The target is a plasmid stabilization system protein from candidate-phyla bacteria.

Target sequence: MELRFRESAVVDVRTFVTSYIEGFFELYSDTGIWSEDAILQNVFSNGEKLFRDLYDAIEMQLSGSRVLGRKKLDRGWYECRFRSGTRLIIVYYSEDKKARIRWIESMHIERKPIIF

Starting minibinder sequence: MRFEEISADYLFEIFERLAKRILKRKGIPFDFSFLEGDGSAEDLSPRAIELLRNLIEAAEVLAEFAARTGNASRFESFIEELERFLRR

The two are predicted to dock like this:
């Protein structure tokens, strides 16, 4: 099925990635150990990788005709819990079977401490 | 919206916010309005010029990522404007 994101799910992804990037930036900037160019290069490289890893995990779990381990919720929504590496991801979605679209309605992406 | 479009559309916003924060922390009043004025890189310290070049490098990496979805234009415009400013 084709995956599409509702505006609320778009905000969830953007909020998570923004928080990760800004948290990483603040951690290294506050320590004074790293130069600005080293911080800059790492922040954006890690942000790009984070986006790619999220996309791959979501597509792997939700793009097929079947979603293993899903939990049915009220109002025709489903919950799917899975991991991308060690990071827990919870996706809430609905299906438009006539259009063959799986609408990602909202997401929770586990926040982890940034440790280097 | 497709996932690729999500990532491409907003990375420039994050980049711009972080760039402004870095410049503010260094005491550089670079609010991108300098790009429209008749100021020049000669008014900046060598360290400020180096920082602006590092921002160009970061923008080039992000432009490459955004190009996968045809959304590199904001990064490319930023790179062009800043490079022009640095050459003046």
């Amino acid at each position: 099925m084709e995956l599409r994101f509702r505006e609320s799910a778009v905000v969830d992804v953007r909020t998570f990635v923004t928080s990760y990037i800004e948290g990483f930036f603040e951690l290294y900037s506050d320590t004074g150990i790293w130069s600005e160019d080293a911080i800059l290069q790492n922040v954006f490289s890690n942000g790009e990788k984070l986006f790619r890893d999220l996309y791959d995990a979501i597509e792997m779990q939700l793009s097929g005709s079947r979603v293993l381990g899903r939990k049915k919720l009220d109002r025709g929504w489903y919950e799917c819990r899975f991991r991308s590496g060690t990071r827990l991801i919870i996706v809430y979605y609905s299906e438009d079977k006539k259009a063959r679209i799986r609408w990602i309605e909202s997401m929770h992406i586990e926040r982890k401490p940034i440790i280097f | 919206m497709r996932f690729e479009e999500i990532s491409a559309d907003y990375l420039f916003e994050i980049f711009e916010r972080l760039a402004k924060r870095i410049l503010k922390r260094k005491g550089i009043p670079f609010d991108f309005s300098f790009l429209e004025g008749d100021g020049s890189a000669e008014d900046l310290s060598p360290r400020a010029i180096e920082l602006l070049r590092n921002l160009i490098e970061a923008a080039e990496v992000l432009a490459e990522f955004a190009a996968r979805t045809g959304n590199a234009s904001r990064f490319e415009s930023f790179i062009e404007e800043l490079e022009r400013f640095l050459r003046r």

All structures and binding outcomes here are computed predictions, not measurements.

Problem: Binder R17, in helix 1, forms a salt bridge with target E22, and binder L62, in helix 3, rests against target F44. After R17->V/L62->I, how well does this binder bind?

Solution: Probably less well than before, so the starting design stays. The variant has no reliable modelled pose. Valine cannot form the salt bridge, which may explain the loss, although the reshaped side chain at 62 could also contribute.

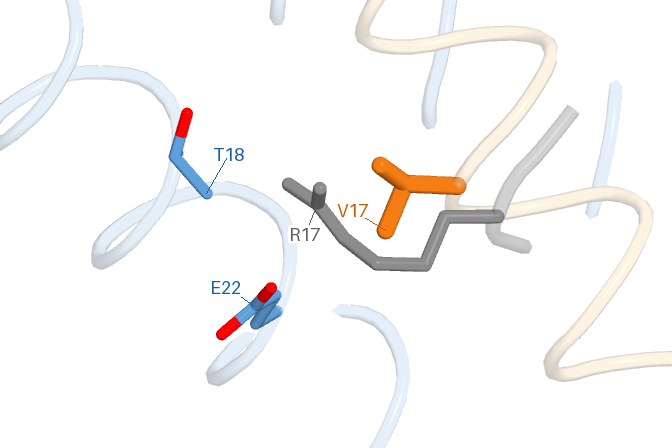
Binder R17->V near target T18 and E22, with the old side chain gray, the new one orange and target residues blue. Throughout, dashed lines are the polar contacts of just the one model drawn; the description keeps to bonds found in a majority of the models.

Problem: In binder helix 1, S7 touches target F51, and L18 lies against target F25 and F44. In helix 3, R68 pairs with target E48 but sits near the like-charged target R52. Is a colleague right that S7->T/L18->S/R68->E weakens binding?

Solution: Yes, according to the prediction. The new contacts are uncertain, but serine at 18 would leave two aromatic rings less covered, and glutamate at 68 could repel target E48.

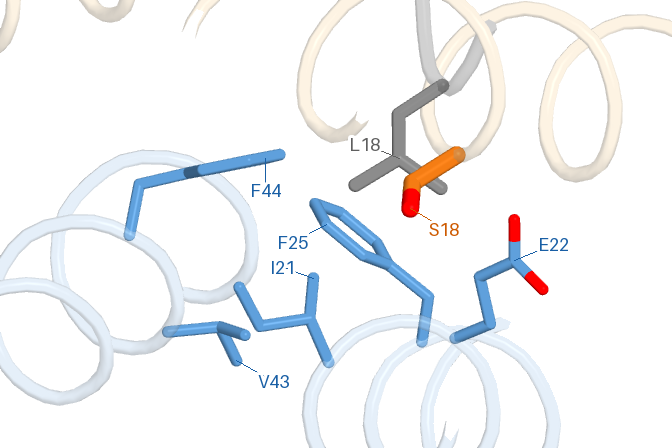
Binder L18->S near target I21, F25 and F44.

Problem: Binder I6, in the N-terminal loop, contacts target F5, V10 and R14. I14 in helix 1 meets target T18 and I21, and F65 in helix 3 meets target E48. How does I6->Q/I14->S/F65->Y compare with the starting design?

Solution: It probably underperforms, and it cannot be placed on the target with confidence. All three edits add polarity, so weaker hydrophobic packing is a plausible cause, though no single edit can be blamed.

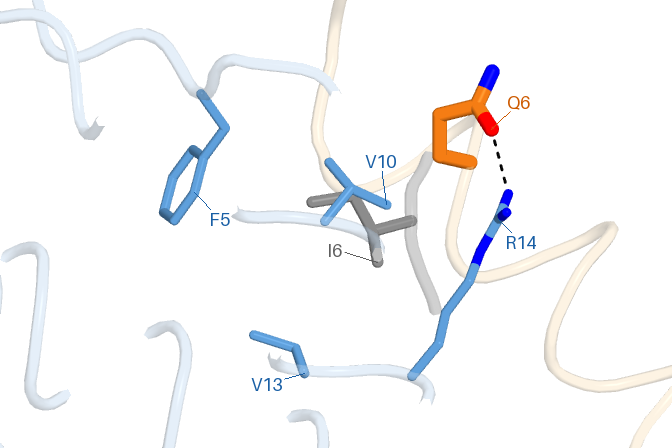
Binder I6->Q near target F5, V10, V13 and R14.

Problem: In binder helix 1, F15 leans on target F44 and R25 hydrogen-bonds to target S29. L55 in helix 3 grazes target L40. Would F15->H/R25->W/L55->M be preferred for engaging the target?

Solution: No, the starting design is predicted to bind better. No dependable pose emerges. Histidine may be too polar a partner for target F44, and tryptophan puts a bulky ring where a flexible, charged side chain made a polar contact.

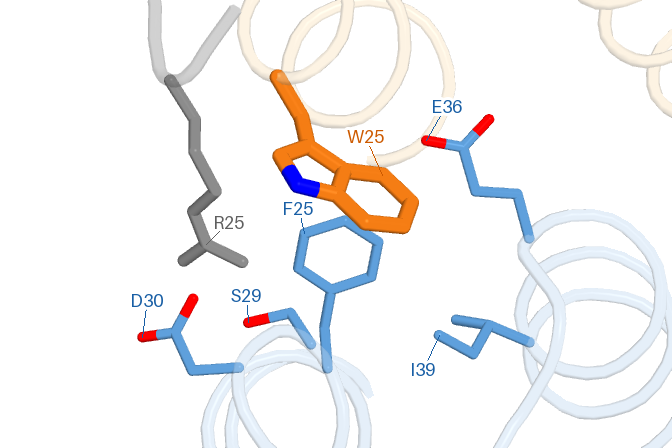
Binder R25->W near target F25, S29, D30 and E36.

Problem: Binder loop residue F3 nestles among target F5, V13, F51, L54 and Y55. In binder helix 3, L51 touches target E36 and L62 touches target F44. Is F3->L/L51->A/L62->F likely to harm binding?

Solution: Yes, it is likely harmful, and the starting design stands. Two side chains shrink while another grows, so lost packing and crowding are both possible. Without a trustworthy pose, the contacts cannot settle the matter.

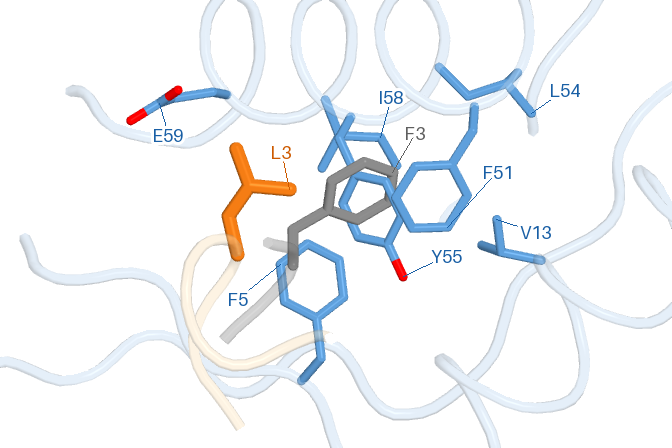
Binder F3->L among target F5, V13, F51, L54 and Y55.

Problem: Binder F3 occupies that same hydrophobic patch, I6 lies against target F5, V10 and R14, and N54 in helix 3 touches target D37. Would F3->L/I6->G/N54->Q count as affinity-maturing?

Solution: Yes, predicted affinity rises greatly, and this becomes the best design so far. Binder L3 fits against target F5, V10, V13, F51 and Y55. Q54 keeps the contact with target D37 and adds a hydrogen bond to the backbone of target E36.

Binder G6 only brushes target R14, but nearby contacts shift. Binder E4 meets target F51 as binder Y10 leaves it, the backbone of binder E5 hydrogen-bonds to target R14, and binder R2 leaves target E2 and R4. Glycine may let the loop settle differently while glutamine supplies extra reach, though their effects are not separated.

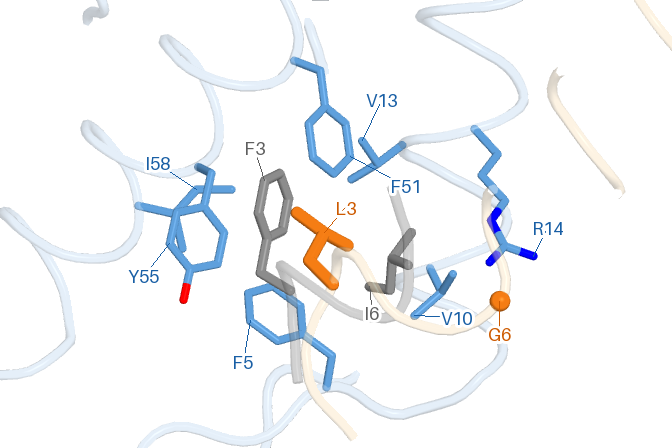
Binder F3->L/I6->G near target F5, V10, V13, R14, F51 and Y55.

Problem: Binder I14 now contacts target T18, I21 and F44. In helix 3, L55 skims target L40, and E57 sits near the like-charged target D37. After I14->Q/L55->M/E57->N, how well does the binder bind?

Solution: Probably far less well than the best design so far, with no reliable pose. Removing a charge repulsion should be benign, so suspicion falls on polar glutamine in a largely hydrophobic site, echoing the earlier serine there. Methionine at 55 also appears in an earlier losing variant.

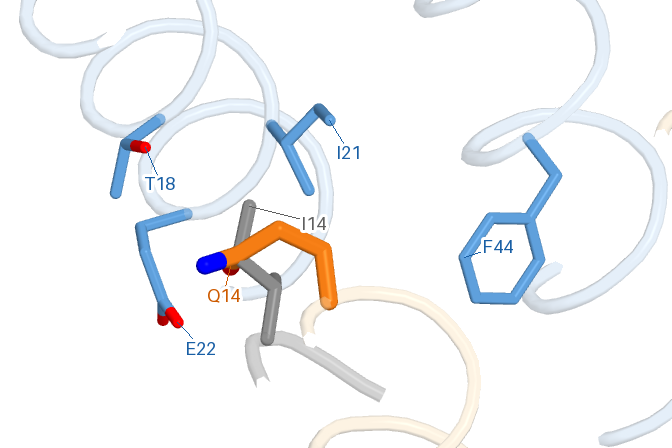
Binder I14->Q near target T18, I21, E22 and F44.

Problem: Binder R25 forms a salt bridge with target E26 and a hydrogen bond with target S29, while binder F65 rests on target E48. Does R25->V/F65->R bind more poorly than the best design so far, as a colleague suspects?

Solution: Yes, it is predicted to bind much more poorly. Its placement is uncertain, but valine can make neither polar contact at 25. Any attraction between the new arginine and target E48 apparently fails to offset the loss of those contacts and the aromatic ring.

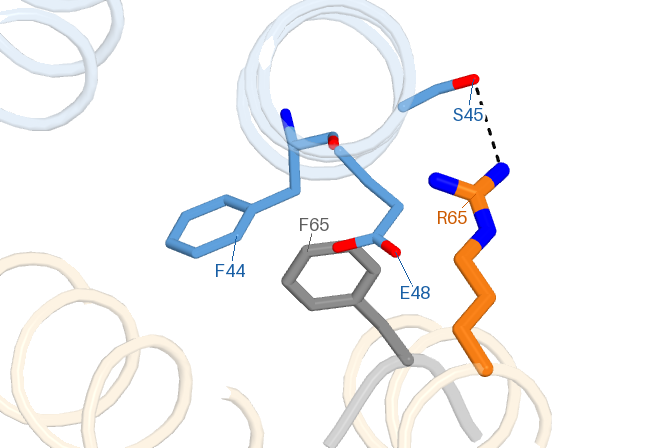
Binder F65->R near target F44, S45 and E48.

Problem: Binder I22, in helix 1, sits against target F25, E36 and L40. A58, in helix 3, touches target D37 and L40. How does I22->R/A58->H compare with the best design so far?

Solution: It probably underperforms by a wide margin, and no convincing pose is found. Both edits put larger, more polar groups beside target L40, which may keep the helices from seating despite the acidic residues nearby.

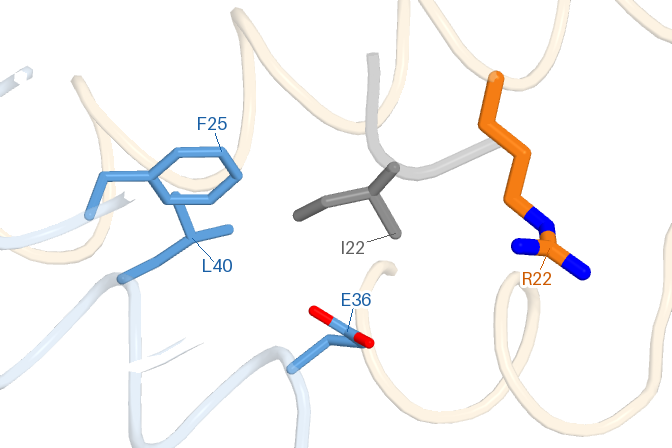
Binder I22->R near target F25, E36 and L40, with the variant laid onto the earlier design's pose.

Problem: Binder loop residue R2 now has no steady partner, I14 contacts target T18, I21 and F44, and E57 lies near target D37. Would R2->N/I14->L/E57->R be preferred over the best design so far?

Solution: Yes, it is predicted to bind far better, and all three edits carry forward. Binder R57 forms a salt bridge with target D37, L14 keeps isoleucine's partners, and N2 lightly touches target R4, F5 and V10. Binder Q54 gains a hydrogen bond to the backbone of target D37, while A58 loses contact with that residue and R68 loses its bridge to target E48. Turning repulsion into attraction at 57 is an appealing explanation, but no variant isolates it.

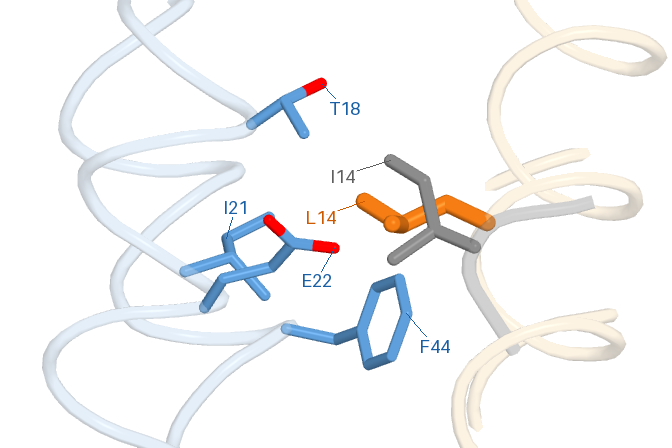
Binder I14->L near target T18, I21, E22 and F44.

Problem: Binder M1, at the start of the loop, lies against target F5 and Y55. T69, in helix 3, makes no lasting target contact. Is M1->S/T69->Y likely to be harmful?

Solution: No, it is likely beneficial, and it becomes the best design so far. Binder S1 touches and hydrogen-bonds to target Y55. Y69 lies against target E48 and F51, hydrogen-bonding to the glutamate. Binder L14 also reaches target E22, and A58 regains target D37. Tyrosine's longer reach plausibly extends the interface, though either edit may contribute.

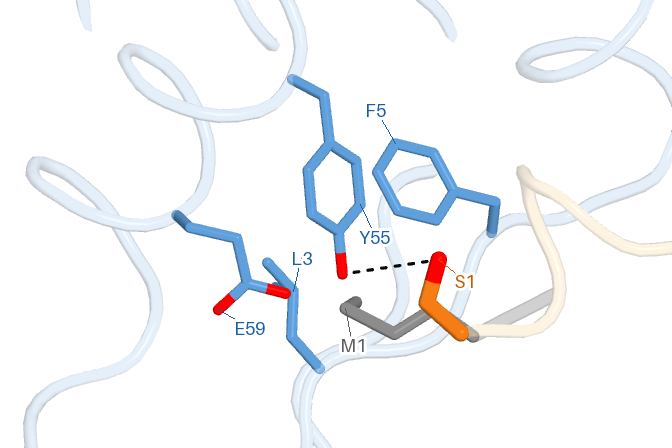
Binder M1->S near target L3, F5, Y55 and E59.

Problem: In binder helix 1, S7 grazes target R14 and F51, and L11 contacts target F44. Binder loop residue P29 has no steady partner. Would S7->L/L11->F/P29->D mature affinity?

Solution: No, predicted affinity stays about flat, and the edits are not kept. Binder L7 meets target F51, F11 meets target F44 and E48, and D29 remains unengaged. Binder Y69 loses target F51, so the larger side chains may simply trade one contact for another.

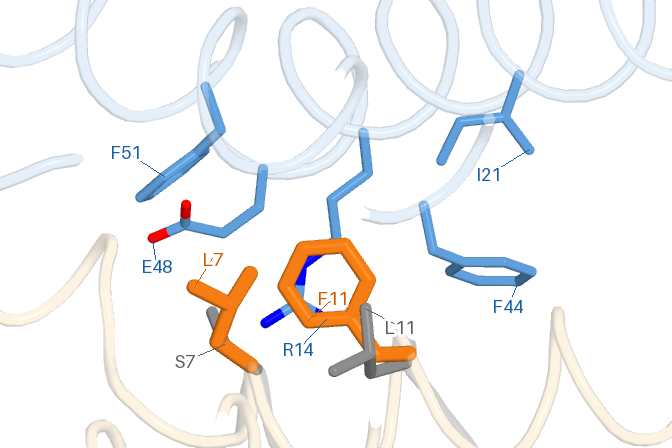
Binder S7->L/L11->F near target R14, I21, F44, E48 and F51.

Problem: Binder R21, in helix 1, forms salt bridges with target E22 and E26, and binder L62 rests on target F44. After R21->W/L62->F, how well does the binder bind?

Solution: Probably far less well than before. Binder W21 lies against target F25, and F62 against target L40 and F44, while R57 adds packing against target D37. However, the bridges from 21 disappear, as does the one between binder R25 and target E26. Binder L14 loses target T18, and F15 loses target F44. The added rings seem to cost charge pairing and disturb the seating of helix 1.

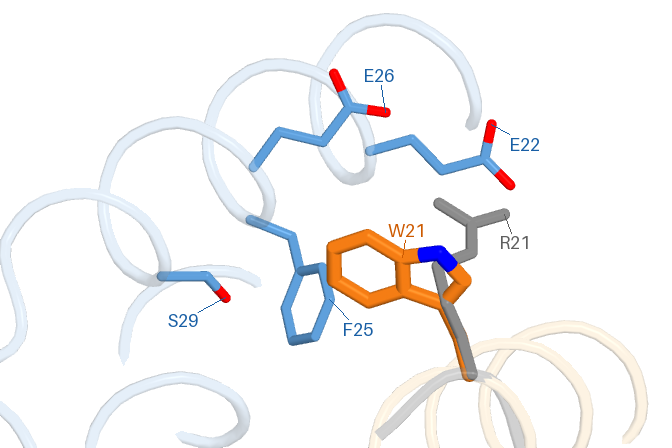
Binder R21->W near target E22, F25, E26 and S29.

Problem: Binder I56 and A67 in helix 3, and E80 in helix 4, make no steady target contact. Is a colleague right that I56->V/A67->E/E80->A binds more poorly than the best design so far?

Solution: No, predicted binding is comparable, and the edits are not adopted. The new residues also stay off the target, which probably explains the tolerance. Binder S1 loses its hydrogen bond to target Y55 without evident cost.

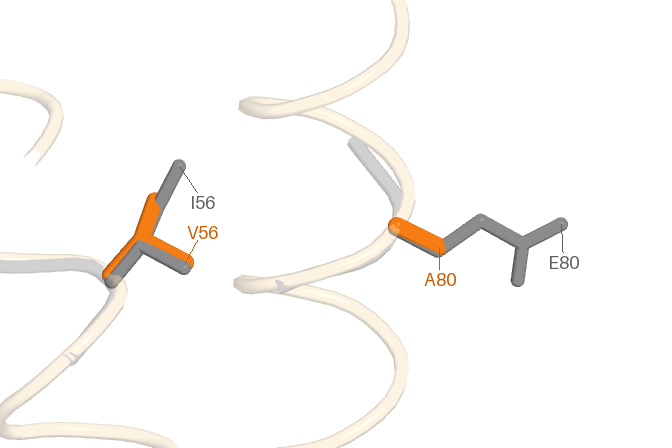
Binder I56->V/E80->A, with no target residue close enough to be drawn.

Problem: Binder loop residue G6 brushes target R14. In helix 3, L55 just reaches target L40, and A58 sits against target D37 and L40. How does G6->E/L55->I/A58->H compare with the best design so far?

Solution: It probably underperforms badly, and its contacts cannot be assigned reliably. Histidine at 58 again accompanies a large drop, suggesting limited room there. Losing glycine's flexibility or changing the branching at 55 could also matter.

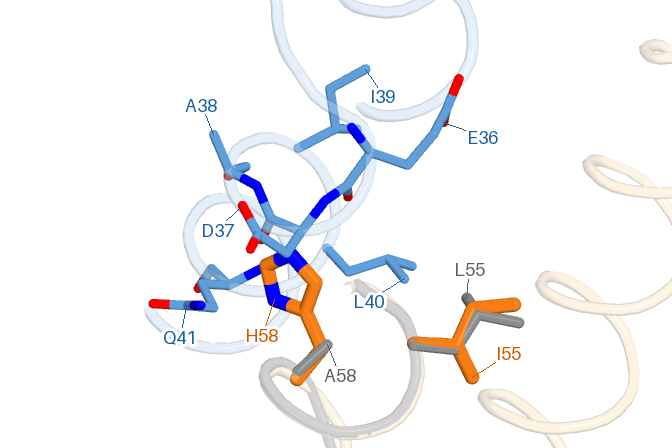
Binder L55->I/A58->H near target E36, D37, L40 and Q41, with the variant laid onto the earlier design's pose.

Problem: Binder L3 contacts target F5, V10, V13, F51 and Y55, and binder L11 contacts target F44. Would L3->A/L11->F be preferred over the best design so far?

Solution: No, the two are predicted to bind about equally, so the edits are not kept. Binder A3 retains only target F5 and Y55, S1 loses target Y55, and E4 loses target F51. Meanwhile, binder F11 spans target F44, E48 and F51, and S7 settles against target F51. Added packing from helix 1 may offset what the loop gives up.

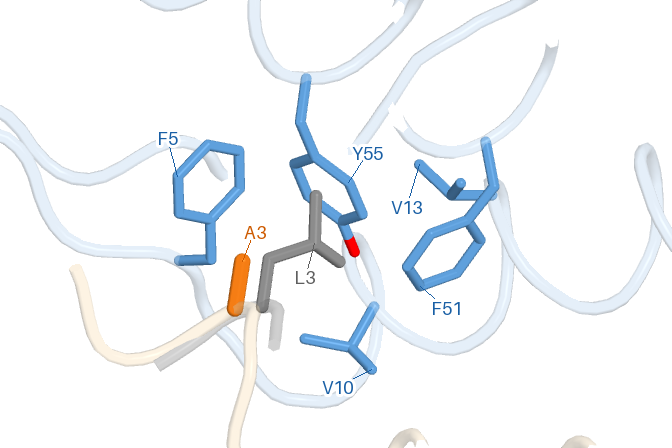
Binder L3->A among target F5, V10, V13, F51 and Y55.

The best design overall carries M1->S/R2->N/F3->L/I6->G/I14->L/N54->Q/E57->R/T69->Y and is predicted to bind far better than the start.

Final sequence: SNLEEGSADYLFELFERLAKRILKRKGIPFDFSFLEGDGSAEDLSPRAIELLRQLIRAAEVLAEFAARYGNASRFESFIEELERFLRR

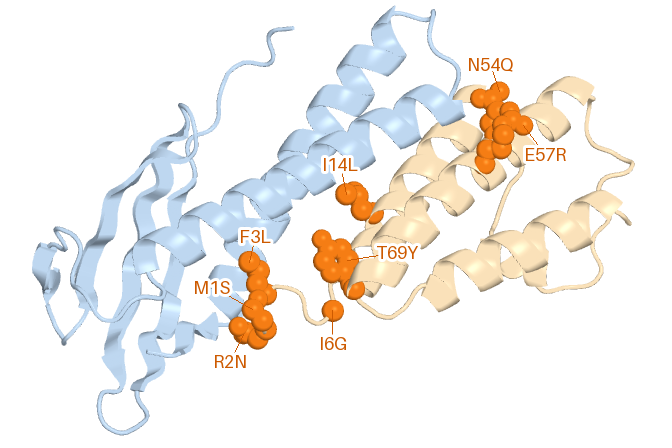
The whole final complex, with the target pale blue, the binder pale orange and side chains that differ from the start shown as orange spheres.

What does this target want from a binder? Because the edits come in groups, preferences at single positions are inferences. The predictions favor a hydrophobic face, built from binder L11, L14, F15, L18, I22, L62 and F65, over target I21, F25, L40 and F44, with a small alanine at binder position 58. Around it, they favor positive side chains: binder R17, R21 and R25 toward target E22 and E26, K26 toward target E36, and R57 toward target D37. Longer hydrogen-bonding residues appear to suit helix 3, where Q54 reaches the target backbone and Y69 reaches target E48.

In the binder's N-terminal loop, the favored combination has glycine at 6 and leucine at 3, the latter against target F5, F51 and Y55. Alanine at 3 is tolerated alongside phenylalanine at 11.

The predictions disfavor variants that put polar residues at binder positions 14, 15, 18 or 22, remove the arginines at 17, 21 or 25, or add bulk at 58 or 62. Every variant that replaces binder L55, L62 or F65 is also predicted to bind worse, so keeping them is the cautious choice.